User: The target is an endonuclease domain-containing protein from Phascolarctobacterium, and the binder is a nanobody.

Target: MSTKILYNGQNKENARYLRKNMTRQERKIWYDFLRNHKYKWYRQRRIGNYIVDFYCDKLHLVIEIDGGQHYEERQKAYDEERTKMLNNNGIEVIRIANNEVDRNLLGVCQYLELRIENMQ

Starting nanobody: EVQLVESGGGLVQPGGSLTLSCAASGFTSGINAWAWYRQAPGKKRELVAGVLSSGSTEYMDSVKGRFTISRDNAKNSVYLQMNSLRAEDTAVYYCAAASSSRTSGGYWGQGTLVTVSS

This is the structural model for those sequences.
């Protein structure tokens, strides 16, 4: 039963969970910004049926570092449904494209701090 | 000394349009990201739209398709085009900027009032 459900409805989330690897961009954000941030962040946190890249419980905030440009249309639809589920649970989502991290990591971190500064 | 100055607010009828502008001065380096926030009476301040250095944007759900954020790096400015305005868009709108000259946090303007009334 559970194995069949995992293959049919949730294979993308389970594959992401089972890989146990952060992308290069996720590693940059974690080690240069979130690990030593003044708020506690969790990596690869399960929320409902989804595994999110980074989660802060105090802020009710998810940060997602999202994938390459040629997957953008299909990934956007899935990510929008995931975002709706998170928002329905009172969790805000910030989505950062991989190329923003690659192009200007410092700028991404400063934008995230700007967004976080306005939260309690 | 860094300053952000908003302009373009005012009174407008429902269905109308406004363009908000924000100009930055006193920055020694480029601005990495911009955001517009708004705060209605008795409400928490909320993000309206953001734009990052490569042009990626984000919008709150209630303004998608009606509002457009854009930036002009040559003028150190950010804009918010607001179309199809509704009464619930009434708020003080704040410009915010993230710059490489500051290691954390951001800069904020004083706000410009937008009133949408029938």
């Amino acid at each position: 039963m559970s194995t069949k459900i995992l293959y049919n409805g949730q294979n993308k989330e389970n594959a992401r969970y089972l890989r146990k690897n952060m992308t290069r961009q996720e590693r940059k954000i974690w080690y240069d910004f979130l690990r030593n941030h003044k708020y506690k962040w969790y990596r690869q946190r399960r929320i409902g049926n989804y595994i999110v890249d980074f989660y802060c419980d105090k802020l009710h905030l998810v940060i997602e570092i999202d994938g390459g440009q040629h997957y953008e249309e299909r990934q956007k639809a899935y990510d929008e449904e995931r975002t709706k589920m998170l928002n329905n649970n009172g969790i805000e989502v910030i989505r950062i494209a991989n190329n923003e991290v690659d192009r200007n990591l410092l700028g991404v971190c400063q934008y995230l701090e700007l967004r976080i500064e306005n939260m309690q | 000394e860094v300053q952000l100055v908003e302009s373009g607010g005012g009174l407008v009828q429902p269905g109308g349009s406004l363009t908000l502008s924000c100009a930055a001065s006193g920055f020694t380096s480029g601005i990495n990201a911009w955001a517009w926030y708004r705060q209605a009476p008795g409400k928490k301040r909320e993000l309206v739209a953001g734009v990052l250095s490569s042009g990626s944007t984000e919008y709150m759900d209630s303004v998608k398709g009606r509002f457009t954020i854009s930036r002009d790096n040559a003028k150190n400015s950010v804009y918010l085009q607001m179309n199809s305005l509704r009464a619930e868009d009434t708020a003080v709108y704040y410009c915010a900027a993230a710059s490489s000259s500051r290691t954390s946090g951001g800069y904020w303007g004083q706000g410009t009032l937008v009133t949408v009334s029938s």

Where is the site?

Model: It is a mostly helical surface near the target's C-terminus, including E100, Q110, Y111, L114 and R115. Every structure and binding outcome here is a computer prediction, with nothing measured. Numbering is sequential along each chain, and each design is compared with the template, the best design so far.

User: What does G50V do in CDR2?

Model: It is computed to be strongly unfavorable. Glycine only grazes target Y111, and with valine there is no reliable pose. There may be too little room for a branched side chain.

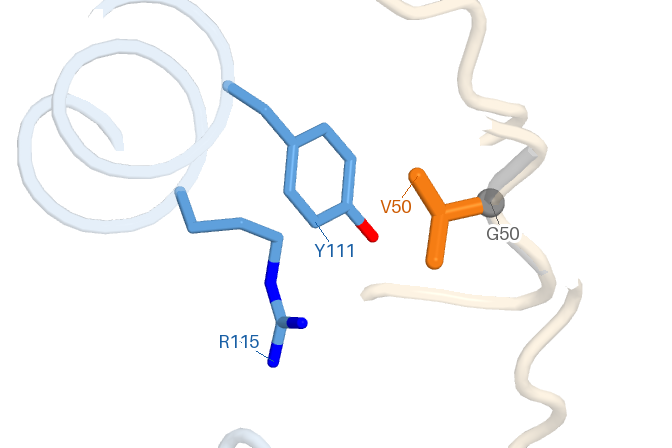
G50V near target Y111 and R115, with the old residue gray, the new one orange and target residues blue. Only one of the repeated predictions is pictured each time, with dashes for its possible hydrogen bonds; some don't hold up in repeat predictions, and the text doesn't count them.

User: And A98L, S104N and G106I in CDR3?

Model: Together they are computed to be very unfavorable. A98 rests against target Q110, while S104 and G106 skim target E113 and E117. The new design cannot be placed confidently. Added bulk could be responsible, but no single substitution can be blamed.

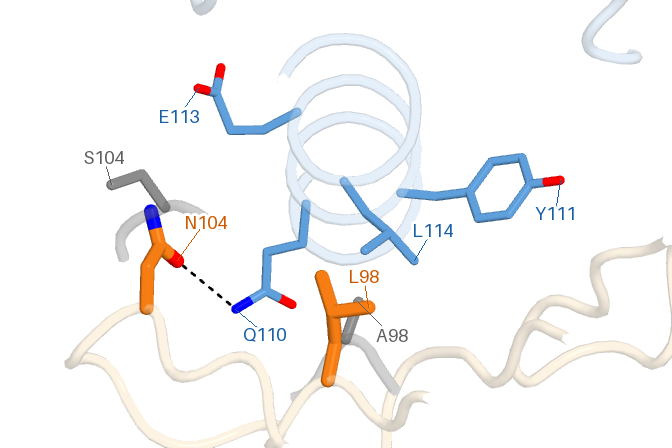
A98L and S104N with target Q110, Y111, E113 and L114.

User: How about N32H, R102K and G105F?

Model: Strongly unfavorable in the prediction, with no dependable pose. In CDR1, N32 hydrogen-bonds to target N104 and Q110, whereas the two CDR3 residues hardly reach the target. Histidine may fail to reproduce the amide's bonds, though its effect is not isolated.

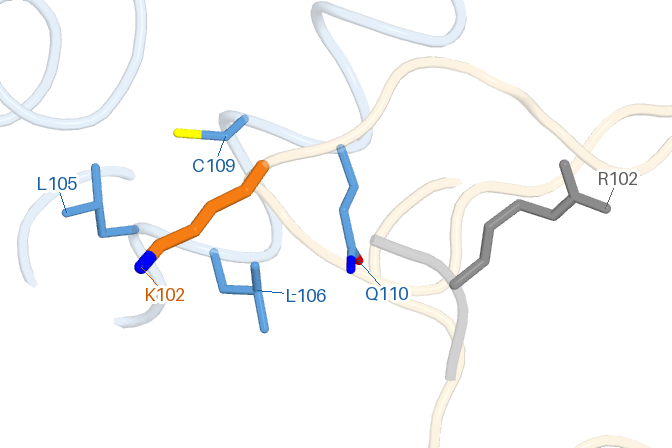
R102K beside target L105, L106, C109 and Q110.

User: What about L52F, A98V and G106A?

Model: This combination is computed to be strongly favorable and becomes the template. In CDR2, F52 keeps leucine's contacts with target E100 and Y111 and adds I96. In CDR3, V98 touches target L114 as well as Q110, while A106 just brushes L114. Framework Y37 gains packing against target L114 and R45 a hydrogen bond to target N118, although binder S56 loses its packing against E100. Fuller coverage of hydrophobic surface plausibly explains the joint gain.

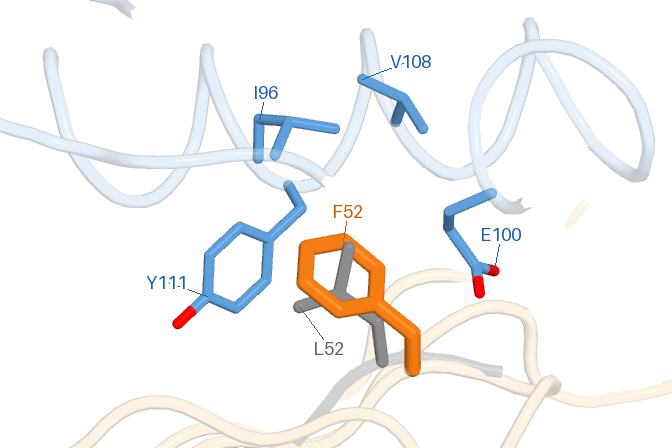
L52F among target I96, E100, V108 and Y111.

User: What happens with A96M?

Model: The computed effect is very unfavorable. A96, at the base of CDR3, sits against target L114, and methionine leaves no trustworthy pose. The space probably cannot take a long side chain.

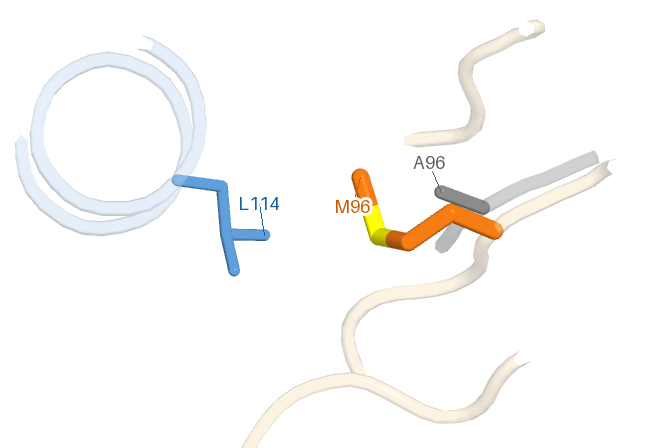
A96M facing target L114.

User: And A33D, F52Y and A106S?

Model: They are computed to be highly unfavorable, leaving the pose uncertain. A33 in CDR1 and F52 both lie against target Y111, while A106 is peripheral. Burying a charge or a hydroxyl beside that ring could be costly, but the effects cannot be separated.

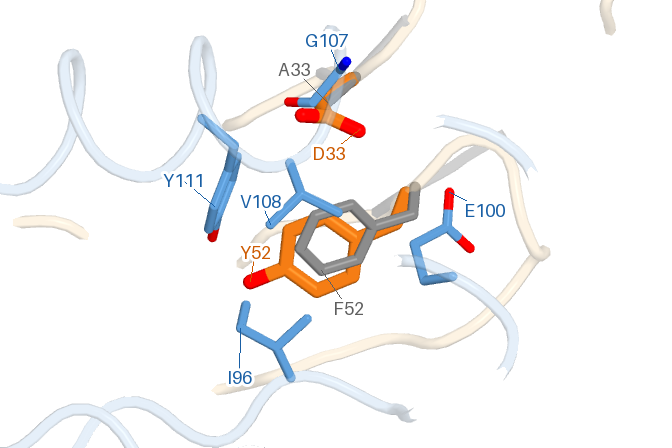
F52Y and A33D with target I96, E100, G107, V108 and Y111.

User: How do G50E, S56I and S100P fare?

Model: The prediction is strongly unfavorable, with no convincing pose. The original residues touch the target only lightly, so lost contacts explain little. Crowding at position 50 would fit G50V too, and proline might distort CDR3.

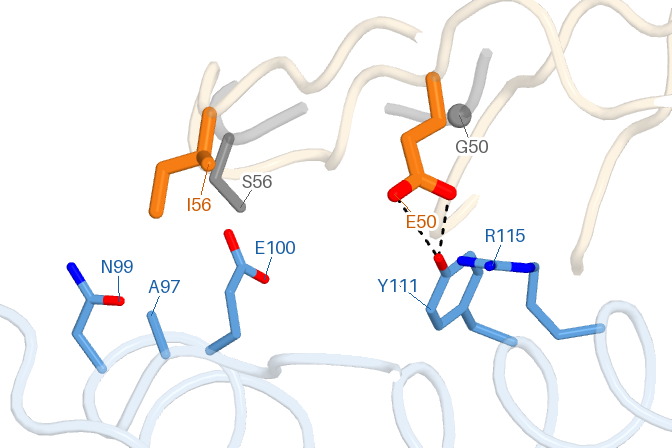
G50E and S56I near target A97, N99, E100, Y111 and R115.

User: What of S54T, V98F and S100G?

Model: They are computed to be about neutral, so the template stays. In CDR2, T54 keeps serine's hydrogen bonds to target E100 and adds contact with N99. F98 reaches target Y111, and the G100 backbone bonds to target Q110. Other hydrogen bonds appear, but binder A33, A96 and W108 lose packing against target Y111, L114 and N118, respectively. Gains and losses seem to cancel.

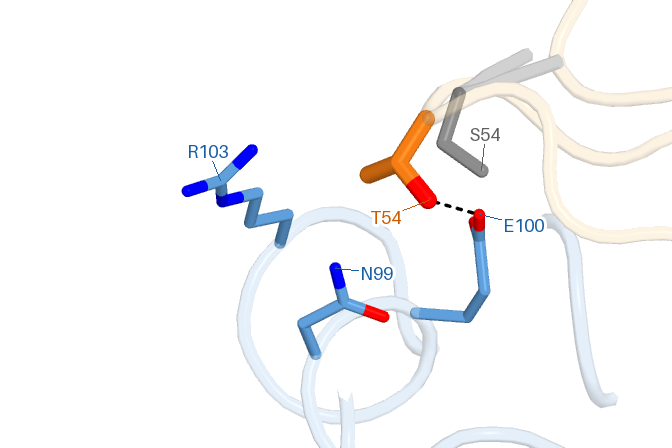
S54T beside target N99, E100 and R103.

User: And A96Y, V98Q and R102Q?

Model: This CDR3 set is computed to be very unfavorable, and the nanobody sits differently. Position 96 leaves target L114 for L106 and Q110, Q98 makes only glancing contacts, and position 102 loses its backbone bond to target Q110. Tyrosine may be too large for the original arrangement, though all three could contribute.

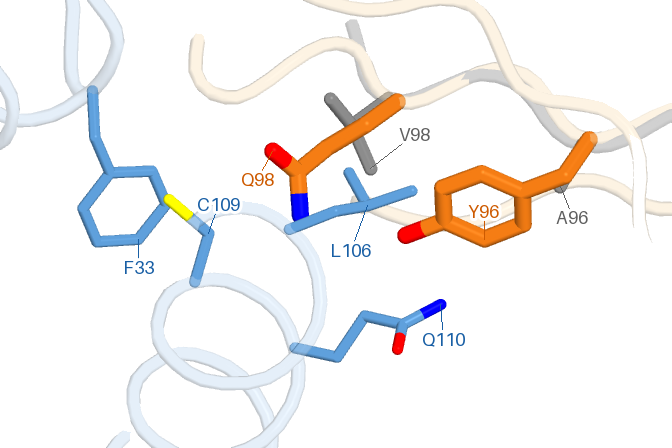
V98Q and A96Y with target F33, L106, C109 and Q110.

User: What does V98A do alone?

Model: Returning to alanine is computed to be strongly unfavorable. Valine spans target Q110 and L114, and without it no reliable pose emerges. This isolates V98 as important in the template, probably because its two extra methyl groups fill space against the helix.

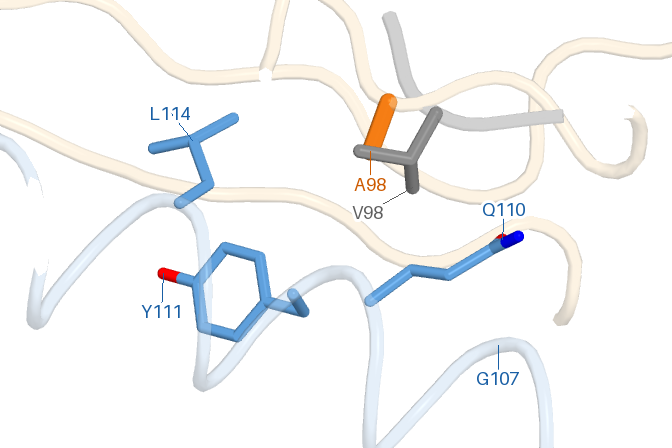
V98A near target G107, Q110, Y111 and L114.

User: How about S54N?

Model: Very unfavorable, as computed. Serine bonds to target E100 through both backbone and side chain and leans on R103. Asparagine cannot be placed with confidence, perhaps because its larger amide crowds this turn.

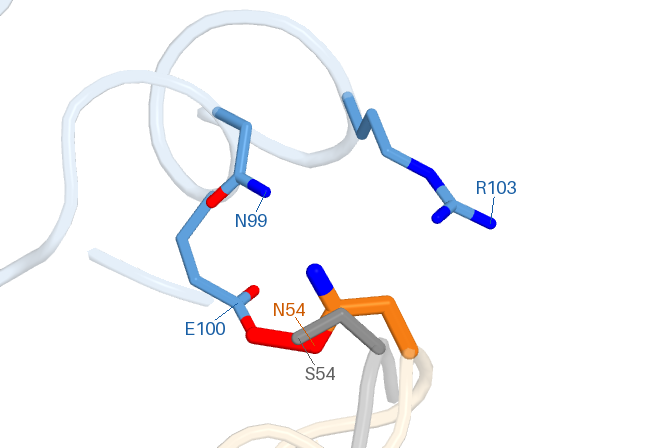
S54N with target N99, E100 and R103.

User: And S54D?

Model: It too is computed to be highly unfavorable, with no dependable pose. Aspartate resembles asparagine in shape, and it would also put a negative charge where serine bonds to the target's acidic E100.

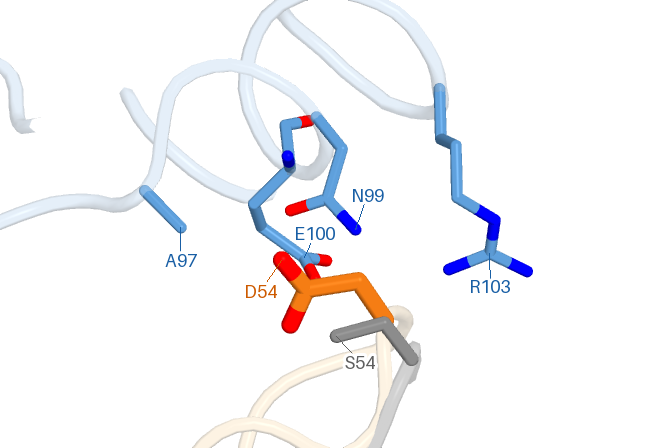
S54D near target A97, N99, E100 and R103.

User: What comes of A33I, F52L and E58G?

Model: The computed result is strongly unfavorable, and the pose is unresolved. All three original residues touch target Y111, and E58 in CDR2 also forms a salt bridge with target R115. Changing them together probably disrupts the fit around that tyrosine.

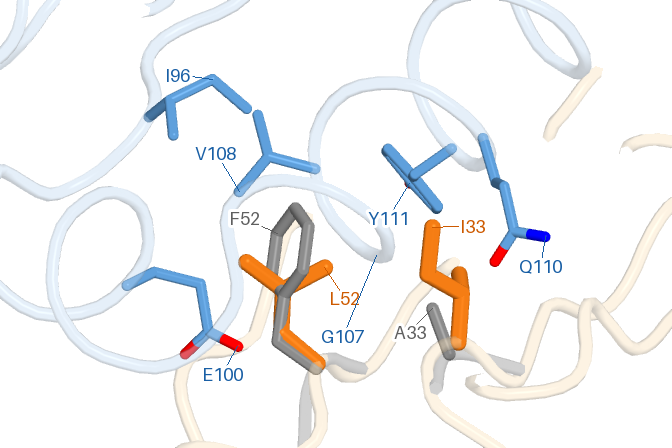
F52L and A33I among target I96, E100, G107, V108, Q110 and Y111.

User: What about S54A?

Model: It is computed to be favorable and joins the template. Alanine gives up the side-chain hydrogen bond to target E100 but keeps the backbone one, and nestles against E100 and R103. Neighboring binder S53 gains a backbone bond to E100, plus a hydrogen bond and packing with target N104. The hydroxyl is evidently dispensable, and a small residue may let the loop settle better.

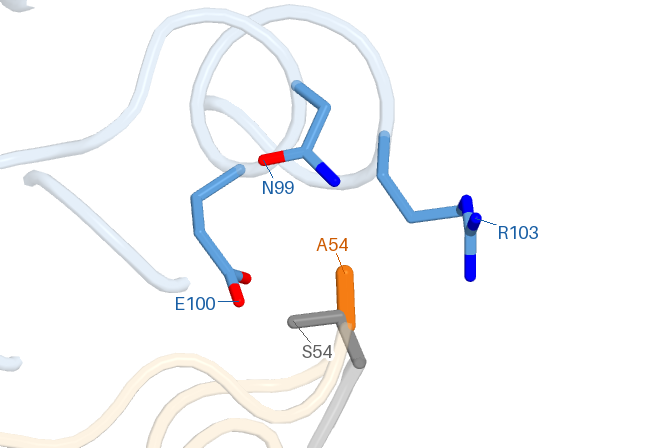
S54A beside target N99, E100 and R103.

User: And F52H?

Model: Histidine is computed to be very unfavorable, with no credible pose. Phenylalanine covers target I96, E100 and Y111, and a smaller, more polar ring likely suits this largely hydrophobic patch poorly.

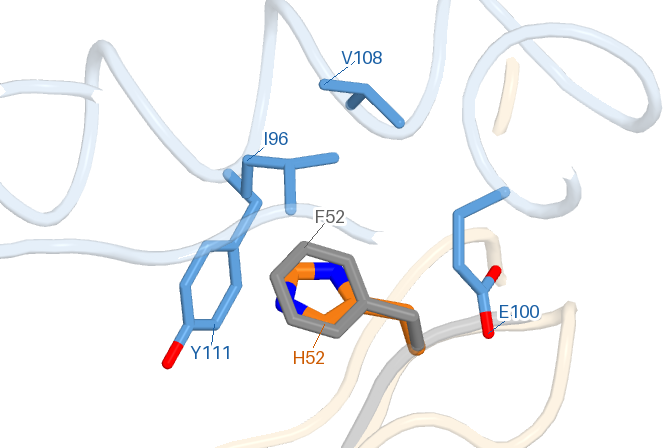
F52H with target I96, E100, V108 and Y111.

User: What does A96T do?

Model: The prediction is essentially unchanged, and the template keeps alanine. Threonine meets target L114 just as alanine does, suggesting that a little extra volume is tolerated without benefit.

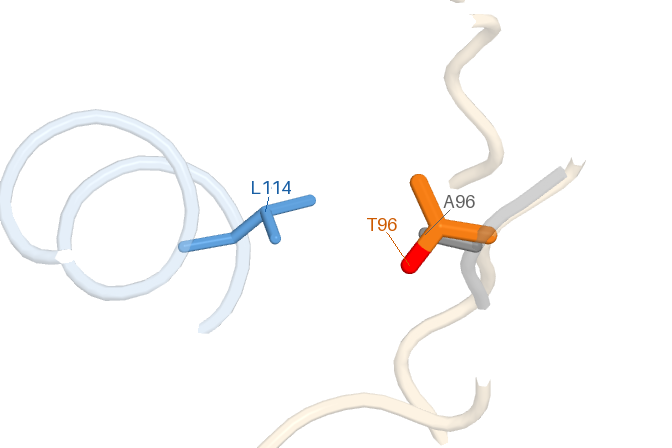
A96T next to target L114.

User: And A96F?

Model: That is computed to be strongly unfavorable. Alanine's contact with target L114 gives way to an uncertain pose. As with methionine, size seems to outweigh the benefit of a hydrophobic side chain.

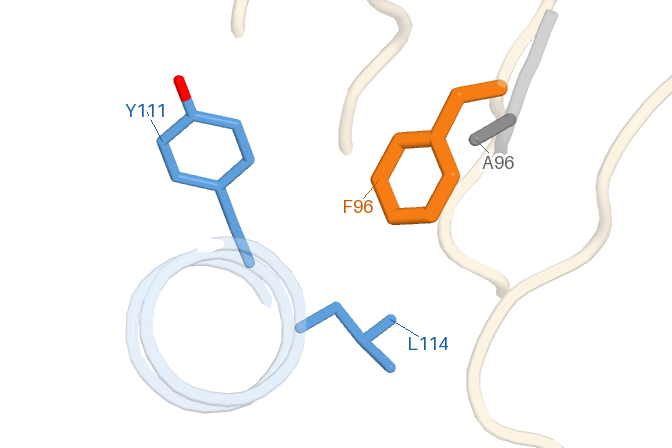
A96F near target Y111 and L114.

User: How does E58N fare?

Model: It is computed to be highly unfavorable. Asparagine still hydrogen-bonds to target Y111 but loses glutamate's packing there and its salt bridge with target R115. Binder S53 also loses its backbone bond to target E100 and its packing against N104. Glutamate's charge and reach may both matter.

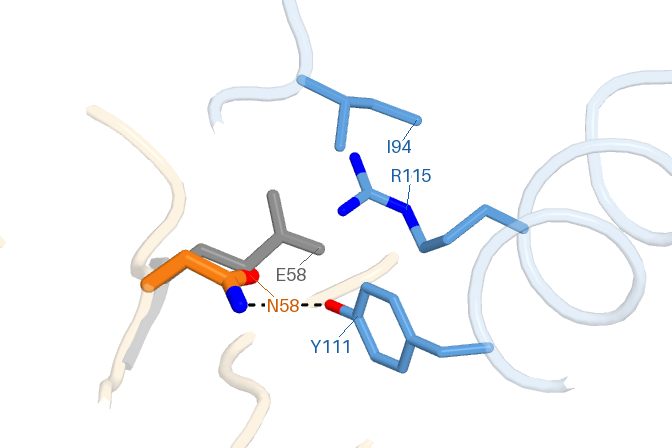
E58N with target I94, Y111 and R115.

User: Which design is best overall?

Model: The one carrying L52F, S54A, A98V and G106A, whose predicted binding is far more favorable than the starting nanobody's.

Final nanobody: EVQLVESGGGLVQPGGSLTLSCAASGFTSGINAWAWYRQAPGKKRELVAGVFSAGSTEYMDSVKGRFTISRDNAKNSVYLQMNSLRAEDTAVYYCAAVSSSRTSGAYWGQGTLVTVSS

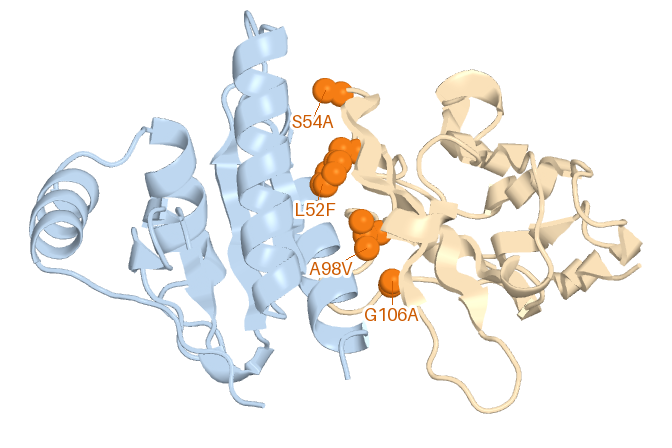
The final complex, with the target pale blue, the binder pale orange and the substituted side chains as orange spheres.

User: What does this target want from a binder?

Model: The predictions favor close hydrophobic packing around target I96, Y111 and L114, supplied by binder F52 and V98, with A33 alongside and a small alanine or threonine at 96. Framework Y37 and W108 help cover target L114 and N118.

Polar contacts surround that core. Glutamate at binder 58 reaches target Y111 and R115, binder N32 bonds to target N104 and Q110, and the CDR2 backbone grips target E100, with alanine the best residue tried at 54.

The predictions argue against valine at binder 50, histidine at 52, asparagine or aspartate at 54, losing the glutamate at 58, large side chains at 96, and shrinking 98 to alanine.